Designing a nanobody against a PqqD family protein

The starting design is a nanobody (VHH) that sits against a helical face and a neighbouring strand of its target, a PqqD family protein from Bacillota.

Target sequence: MKKYKKCLGASLFKHEADFVIIKGREVFKINEVGARIFELCNSNHDEEDIIAKLSNFYNTTDTSIESEIKAFIHELEKLNVIRKVG

Starting design: QVQLVESGGGSVQAGGSLRLSCAASGSISSIYTMGWFRQAPGKEREGVAALSTTSGTTYYADSVKGRFTVSLDNAKNTVYLQMNSLKPEDTALYYCAAAEHLVFSPFEESEFDYWGQGTQVTVSA

Modelled complex:
Amino acid sequence: MKKYKKCLGASLFKHEADFVIIKGREVFKINEVGARIFELCNSNHDEEDIIAKLSNFYNTTDTSIESEIKAFIHELEKLNVIRKVG
Amino acid sequence: QVQLVESGGGSVQAGGSLRLSCAASGSISSIYTMGWFRQAPGKEREGVAALSTTSGTTYYADSVKGRFTVSLDNAKNTVYLQMNSLKPEDTALYYCAAAEHLVFSPFEESEFDYWGQGTQVTVSA
């Protein structure tokens, strides 16, 4: 499966509990889970890898989290802050 | 502050249709997600549909997929819920909700910062 990386110019900023992705003039507020997904988009992980890592981190086998992760990755892709590579 | 006002509720027979509206006002430029929740008598409030205001991505609970459509009119700052093929099980108080971030769990109440007062939908057999 193709892996994900952050798009050129897209960066995560963290101040205390607040997380934002900034790309050019665009600002996208996200929560901690979203920030973890964005951080994993570093050319080393495909969708299945991201799902596995988050499921392990949160110690859950709940299949609803799988669908939520897939949807969020798609949202980030649609917003052009991450993209597929390879 | 964001204020949400729902409208369009009412009574309809099974198989009928209704369109709910949620007008948003106030600091609405900070709203990244709009959602619809419902609470039937004696039950917990549950997510029904949601929409990202930035990408247009929509989300639906399995129980309403293919029957309900969420949409946004940016010019009017109004989100709609078109409800078709209504069933008695859809009877509930319907709430509009808004979040100041891209939501991870679009049907989790704790992700939403602002709530309307609700509009009643009653579907008779």
């Amino acid at each position: 499966m193709k892996k994900y990386k952050k798009c050129l110019g897209a960066s995560l900023f963290k101040h205390e509990a607040d997380f934002v992705i900034i790309k050019g003039r665009e600002v996208f507020k996200i929560n901690e889970v979203g920030a973890r997904i964005f951080e994993l988009c570093n050319s080393n992980h495909d969708e299945e890898d991201i799902i596995a890592k988050l499921s392990n981190f949160y110690n859950t086998t709940d299949t609803s989290i799988e669908s939520e992760i897939k949807a969020f990755i798609h949202e980030l892709e649609k917003l052009n802050v991450i993209r597929k590579v390879g | 502050q964001v204020q949400l006002v729902e409208s369009g509720g009412g009574s309809v027979q099974a198989g009928g249709s209704l369109r709910l509206s949620c007008a948003a006002s106030g600091s609405i430029s900070s709203i990244y997600t709009m959602g619809w929740f419902r609470q039937a008598p004696g039950k917990e409030r549950e997510g029904v549909a949601a929409l990202s205001t930035t990408s247009g991505t929509t989300y639906y609970a399995d129980s309403v997929k293919g029957r309900f459509t969420v949409s946004l009119d940016n010019a009017k700052n109004t989100v709609y819920l078109q409800m078709n093929s209504l069933k008695p099980e859809d009877t509930a108080l319907y709430y509009c909700a808004a979040a100041e971030h891209l939501v991870f769990s679009p049907f989790e109440e704790s992700e939403f910062d602002y709530w309307g007062q609700g509009t009643q939908v009653t579907v008779s057999a």

Numbering runs sequentially along each chain, not by an antibody scheme. All structures and outcomes here reflect a computer model's view of the interface, not laboratory measurements.

The binder's CDR1 lies along the target strand at Val27 to Lys29. In CDR2, Ser52, Ser55 and Thr57 hydrogen bond to the target's Glu75. CDR3 pairs its backbone with target Lys29 through Leu102 and sets Phe104 into a hydrophobic patch on the helices. Each trial makes replacements in the binder and is compared with the current lead, the best design so far.

Trial 1. Problem: The replacements are Ser55Asp, Glu100Val, Val103Leu and Phe104Tyr. Ser55 hydrogen bonds to the target's Glu75 and Lys78, Glu100 grazes Lys29, and Val103 grazes Phe72. Phe104 rests against target Val33, Ile37, Ile65, Glu68, Ile69 and Phe72. Is this set harmful or helpful? Solution: Very harmful, the prediction suggests. No reliable pose emerges. Asp55 may repel Glu75, and Tyr104 may push a hydroxyl into a greasy patch, but neither is tested alone.

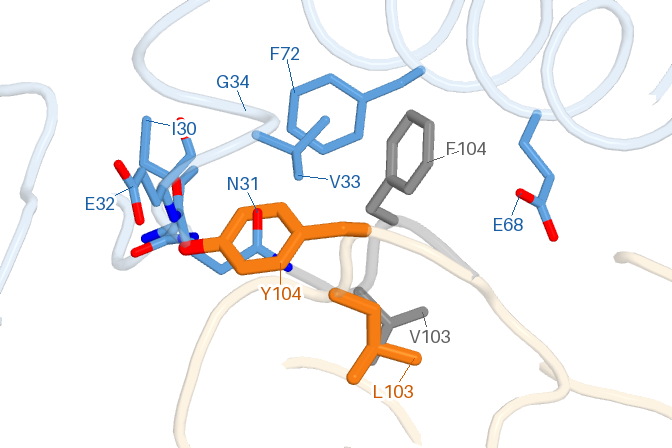
Phe104Tyr and Val103Leu, laid onto the earlier pose near target Val33, Glu68 and Phe72, with old side chains gray, new ones orange and target residues blue. Here and below, any dashes link polar atoms that lie close in one sampled model; some don't hold up in repeat predictions, and the text doesn't count them.

Trial 2. Problem: Leu102Phe and Val103Asp alter CDR3. Leu102 pairs with the backbone of target Lys29 and leans on Ile30 and Leu79, while Val103 skims Phe72. What is the predicted consequence for binding? Solution: Greatly reduced binding, with no dependable placement. A rigid ring may not fit the leucine's space, and Asp103 would put a negative charge near the target's Glu75.

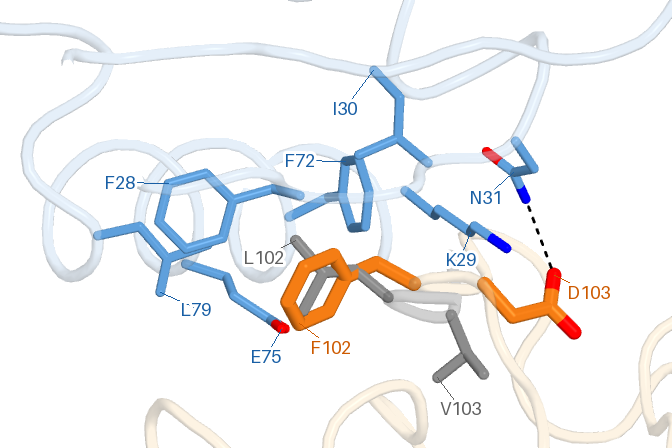
Leu102Phe and Val103Asp near target Lys29, Ile30, Phe72 and Leu79.

Trial 3. Problem: This variant combines Ser55Arg, Leu102Tyr, Ser105Gly and Glu111Asp. Ser55 contacts the target's Glu75, Lys78 and Leu79, and Leu102 contacts Lys29, Ile30 and Leu79. Ser105 hydrogen bonds to target Glu68, and Glu111 to Asn31. Is predicted binding diminished? Solution: Yes, severely, and the pose is uncertain. Glycine cannot supply the serine's hydroxyl, and larger side chains at 55 and 102 may crowd the interface, though the blame cannot be divided.

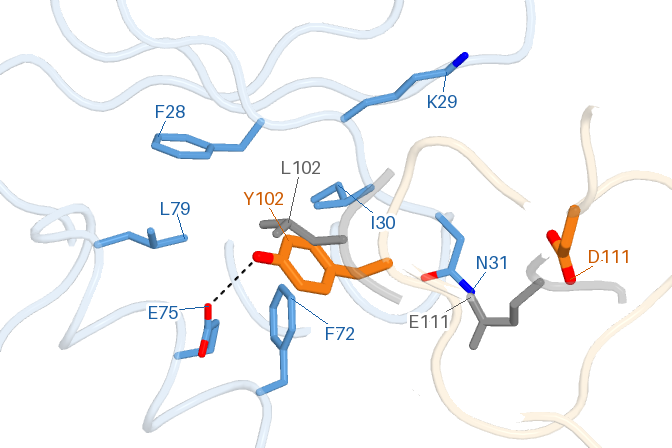
Leu102Tyr and Glu111Asp near target Lys29, Ile30, Asn31 and Leu79.

Trial 4. Problem: Thr57Ser changes a hydrogen bond partner of the target's Glu75, and Phe104Pro changes the residue covering its hydrophobic patch. Should this pair be prioritized? Solution: No; predicted binding falls sharply, and the model cannot settle on a pose. Serine keeps a hydroxyl, so proline is the likelier cause, since it covers much less surface and constrains the backbone.

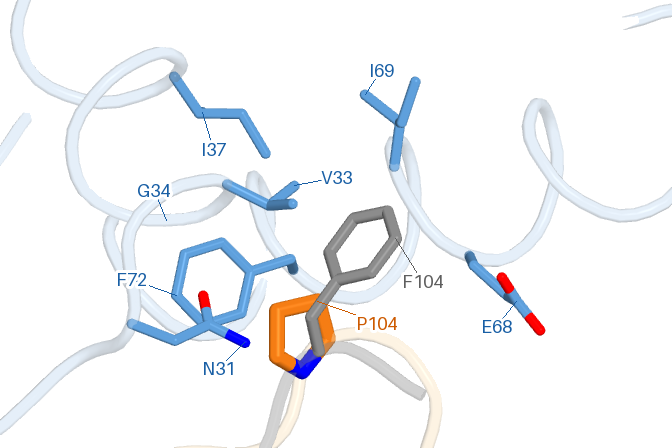
Phe104Pro near target Val33, Ile37, Ile69 and Phe72.

Trial 5. Problem: His101Gln and Val103Pro flank Leu102. His101 lies against the target's Lys29, and Val103 only brushes Phe72. Is this variant predicted to bind less well than the current lead? Solution: No, better, and it becomes the current lead. Gln101 stays against target Lys29, and Pro103 rests on Glu75. Elsewhere, Glu100 gains a salt bridge to Lys29, Thr57 a hydrogen bond to Lys78, and Phe104 a contact with Asn31. Ser55 loses its backbone hydrogen bond to Lys78, and Phe104 leaves Ile69. Proline may steady the loop in a useful shape, although the glutamine could also contribute.

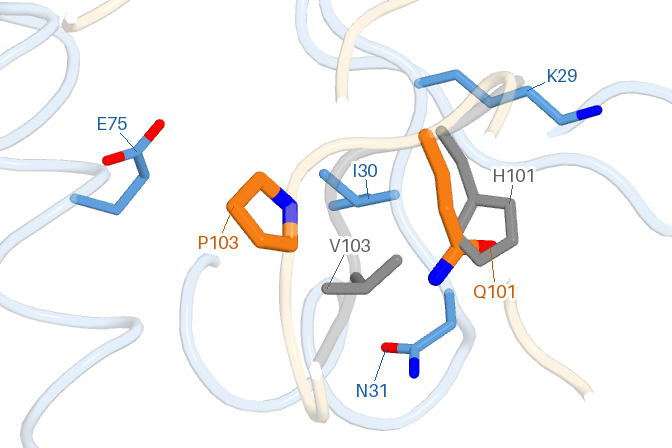
His101Gln and Val103Pro near target Lys29, Asn31 and Glu75.

Trial 6. Problem: The replacements are Tyr32Thr and Pro103Leu. Tyr32 lies along target Val27, Phe28 and Lys29 and hydrogen bonds to the Val27 backbone, while Pro103 sits on Glu75. Do they harm or help? Solution: They apparently do great harm to predicted binding, leaving no trustworthy pose. Leucine may loosen or crowd a loop that proline holds in shape, and the threonine's share is unknown.

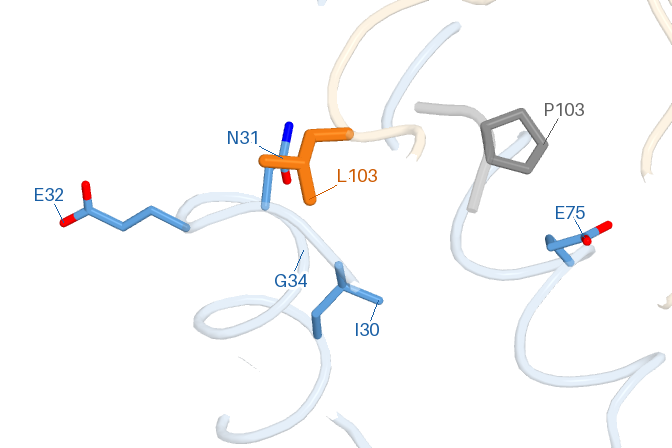
Pro103Leu, laid onto the earlier pose, near target Ile30, Asn31 and Glu75.

Trial 7. Problem: This trial pairs Ser52Phe with Phe104Asp. Ser52 hydrogen bonds to the target's Glu75, and Phe104 contacts Asn31, Val33, Ile37, Glu68 and Phe72. How is binding expected to change? Solution: It is greatly reduced, and no convincing complex forms. Phe52 has no hydroxyl for Glu75, and Asp104 would bring a charge into a nonpolar patch beside the acidic Glu68. Either could be enough.

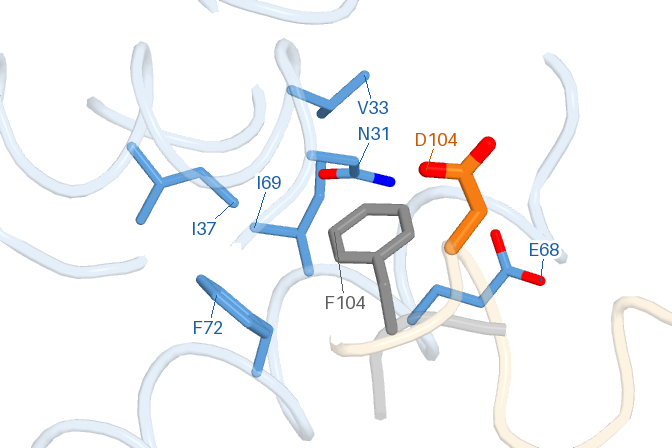
Phe104Asp, laid onto the earlier pose, near target Val33, Ile37, Glu68 and Phe72.

Trial 8. Problem: Tyr59Phe changes a CDR2 residue that grazes the target's Glu75, and Gln101Glu changes one that lies against Lys29. Is binding diminished in the prediction? Solution: Yes, greatly, although the binder still docks. Phe59 skims target Ala71, Glu101 contacts Lys29, Ile30 and Asn31, and Phe104 loses Ile37. Partly burying a new charge may be costly, but these contacts do not explain so large a fall.

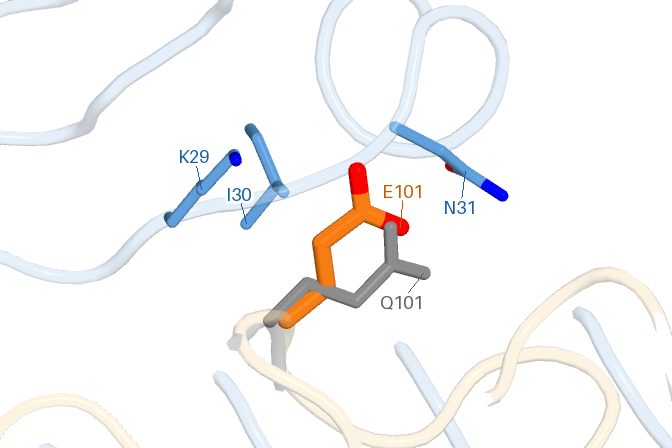
Gln101Glu near target Lys29, Ile30 and Asn31.

Trial 9. Problem: The replacements are Tyr32Gly and Thr57Ser. Tyr32 covers the target strand from Val27 to Lys29, and Thr57 hydrogen bonds to Glu75 and Lys78. Does this variant deserve priority? Solution: Yes; predicted binding rises, and it becomes the current lead. Gly32 makes no lasting contact, Ser57 keeps the threonine's hydrogen bonds, and Ser55 regains its backbone hydrogen bond to target Lys78. The tyrosine is evidently dispensable here. Smaller side chains may let CDR2 settle more comfortably, but neither replacement can take sole credit.

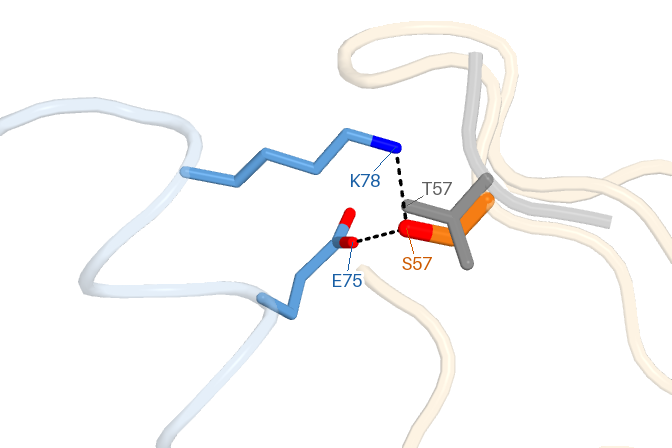
Thr57Ser near target Glu75 and Lys78.

Trial 10. Problem: Ser52Tyr changes a hydrogen bond partner of the target's Glu75, and Phe104Asn changes the ring lying on Val33, Ile37, Ile65 and Phe72. Is this variant expected to bind less well than the current lead? Solution: Yes, far less well, with no reliable pose. Tyrosine probably holds its hydroxyl too far out to stand in for serine, and asparagine seems too small and polar for the patch.

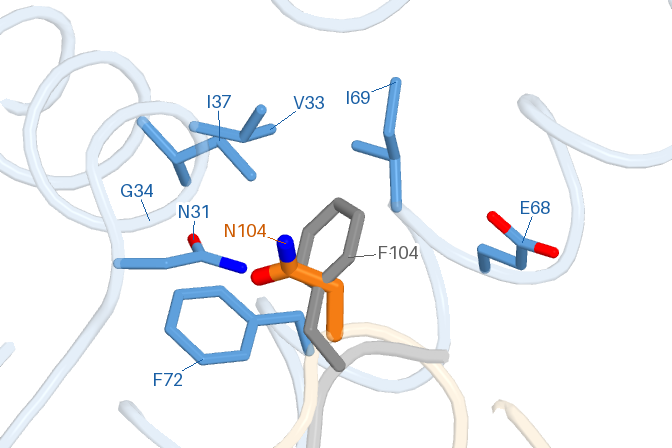
Phe104Asn near target Val33, Ile37 and Phe72.

Trial 11. Problem: This variant carries Ser57Asp and Pro103Ile. Ser57 hydrogen bonds to the target's Glu75 and Lys78, and Pro103 rests on Glu75. Is the pair harmful or helpful? Solution: Very harmful in the model, which finds no clear placement. Asp57 could attract Lys78 but would also face the like charge of Glu75, and isoleucine gives up proline's backbone restraint.

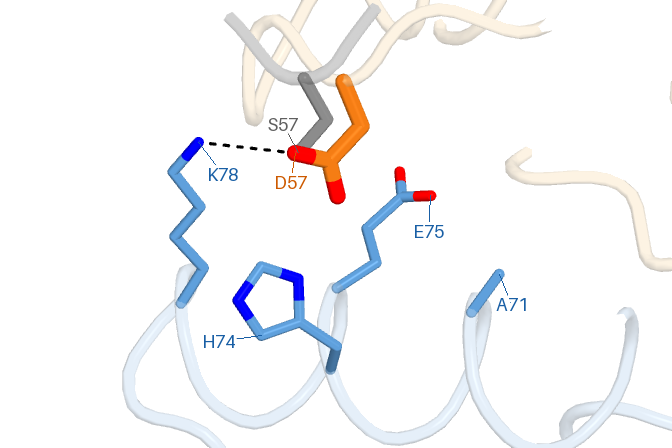
Ser57Asp near target Ala71, Glu75 and Lys78.

Trial 12. Problem: Ser57Thr and Pro103Val restore starting residues, where serine now bonds to the target's Glu75 and Lys78 and proline lies against Glu75. What is the predicted effect on binding? Solution: A large reduction, and the pose becomes uncertain. Both residues are compatible with docking in the starting design, so their effect seems to depend on context. With Tyr32 gone, the binder may rely more on Pro103.

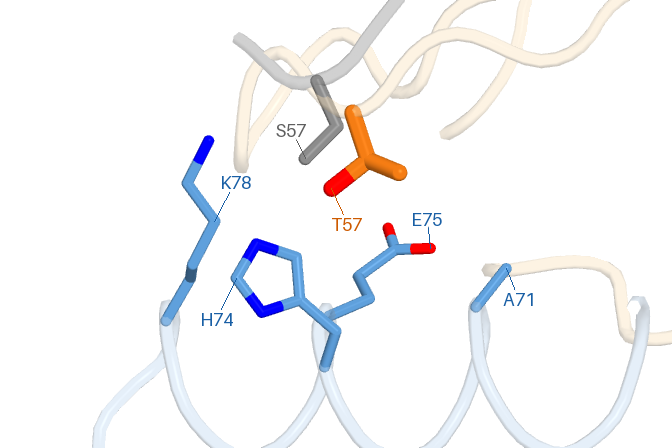
Ser57Thr near target His74, Glu75 and Lys78.

Trial 13. Problem: The replacements are Leu102Trp and Phe104Glu. Leu102 now nestles against target Phe28, Ile30 and Leu79 while pairing with the Lys29 backbone, and Phe104 fills the hydrophobic patch. Is modelled binding diminished? Solution: Yes, heavily, with no credible pose. Tryptophan is probably too bulky for the leucine's space, and glutamate would place a charge among nonpolar side chains near target Glu68.

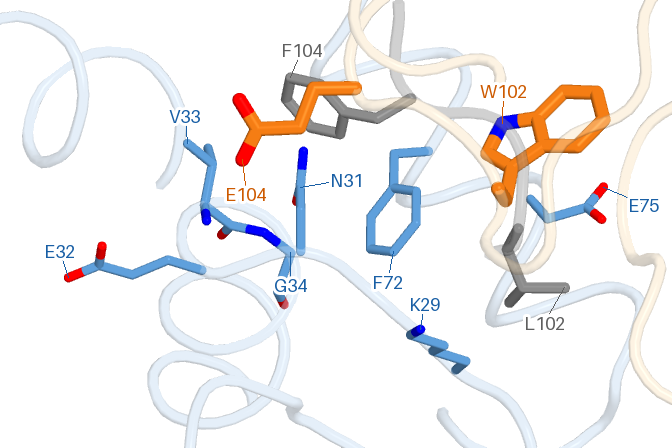
Phe104Glu and Leu102Trp, laid onto the earlier pose, near target Lys29, Val33 and Phe72.

Trial 14. Problem: This trial combines Gly32Arg, Thr54Gly, Ser55Thr and Phe112Tyr. Gly32 and Phe112 have no steady partner. Thr54 leans on the target's Phe28, and Ser55 contacts Glu75, Lys78 and Leu79. Should this set be prioritized? Solution: Yes; predicted binding rises, and it becomes the current lead. Arg32 hydrogen bonds to the target's Val27 backbone and lies on Phe28, while Gly54 and Tyr112 make no lasting contact. Thr55 keeps the hydrogen bond to Glu75 and also presses against it, but lacks the backbone bond to Lys78. Leu102 gains target Phe72, and Glu100 loses its salt bridge. Renewed contact with the strand and closer packing on the helix may both help, though no replacement is isolated.

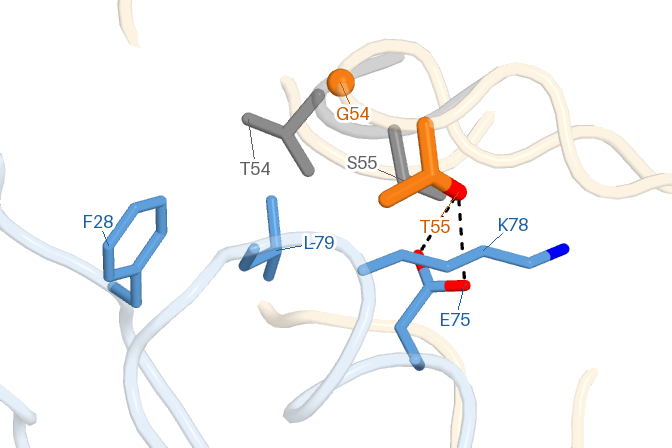
Ser55Thr and Thr54Gly near target Phe28, Glu75, Lys78 and Leu79.

Trial 15. Problem: Gln101His changes the residue against the target's Lys29, and Phe104Trp changes the ring in its hydrophobic patch. Is this variant predicted to bind less well than the current lead? Solution: Yes, much less well, though it still docks. His101 stays on target Lys29, Trp104 trades Ile65 for Ile69, and Tyr59 gains a hydrogen bond to Glu75. The larger ring may fit awkwardly, but the contacts alone do not account for the drop.

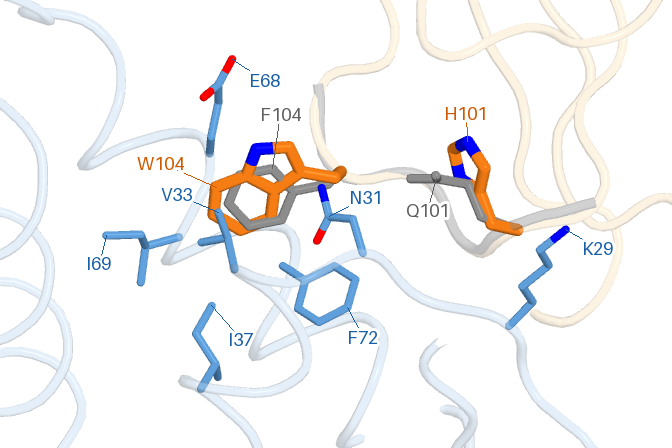
Phe104Trp and Gln101His near target Lys29, Ile37, Ile69 and Phe72.

Trial 16. Problem: The replacements are Ser57His and Phe104Ser. Ser57 hydrogen bonds to the target's Glu75 and Lys78, and Phe104 contacts Asn31, Val33, Ile37, Ile65, Glu68 and Phe72. Are they harmful or helpful? Solution: Very harmful, by prediction. His57 rests on target Ala71 without the serine's hydrogen bonds. Ser104 bonds to Asn31 and touches Phe72 but leaves the rest of the patch. Ser105 switches from Glu68 to Asn31, Tyr59 meets Ala71, and Glu100 regains its salt bridge to Lys29. These gains probably cannot repay the lost packing and hydrogen bonds.

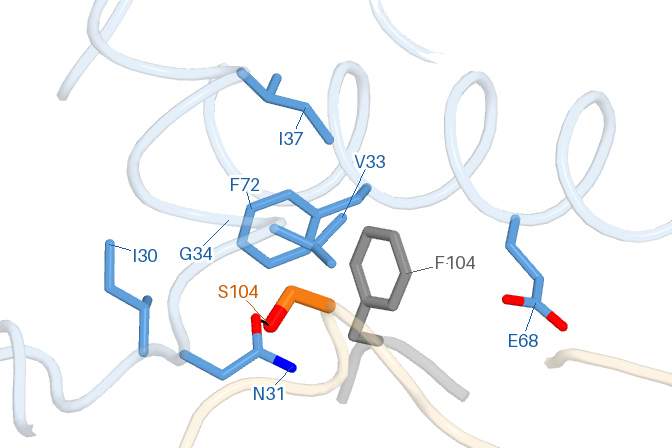
Phe104Ser near target Asn31, Val33, Ile37 and Phe72.

Which design comes out best? The variant from trial 14 does, with a confidently modelled interface and far better predicted binding than the starting design. It carries Tyr32Arg, Thr54Gly, Ser55Thr, Thr57Ser, His101Gln, Val103Pro and Phe112Tyr.

Final design: QVQLVESGGGSVQAGGSLRLSCAASGSISSIRTMGWFRQAPGKEREGVAALSTGTGSTYYADSVKGRFTVSLDNAKNTVYLQMNSLKPEDTALYYCAAAEQLPFSPFEESEYDYWGQGTQVTVSA

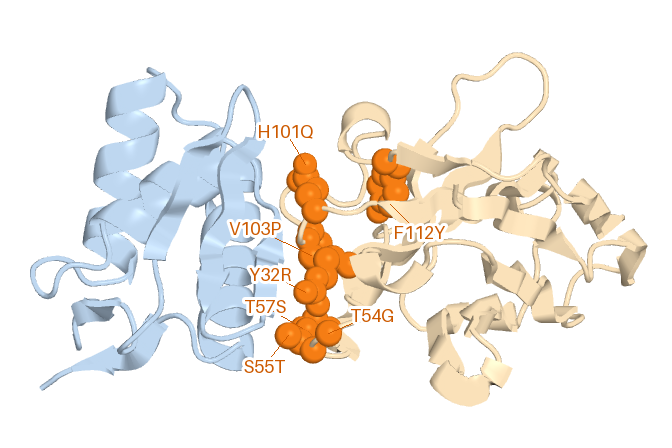
The whole final complex, with the target pale blue, the binder pale orange and side chains that differ from the start as orange spheres.

What does this target want from a binder? The predictions favor a CDR3 with Phe104 on the target's Val33, Ile37, Ile65 and Phe72, and Leu102 against Phe28, Ile30, Phe72 and Leu79, its backbone paired with Lys29. They favor proline between these two, neutral Gln101 against target Lys29, and Ser105 bonded to Glu68. In CDR2, small hydroxyl side chains at 52, 55 and 57 suit the target's Glu75, with Ser57 also reaching Lys78. Position 32 is more flexible, since leads carry tyrosine, glycine or arginine there.

Every trial changes several residues, so the warnings are inferences. The predictions argue against replacing Phe104, putting aromatic rings at 52 or 102, adding charge or bulk at 55 or 57, placing an acid at 101, and giving up Pro103.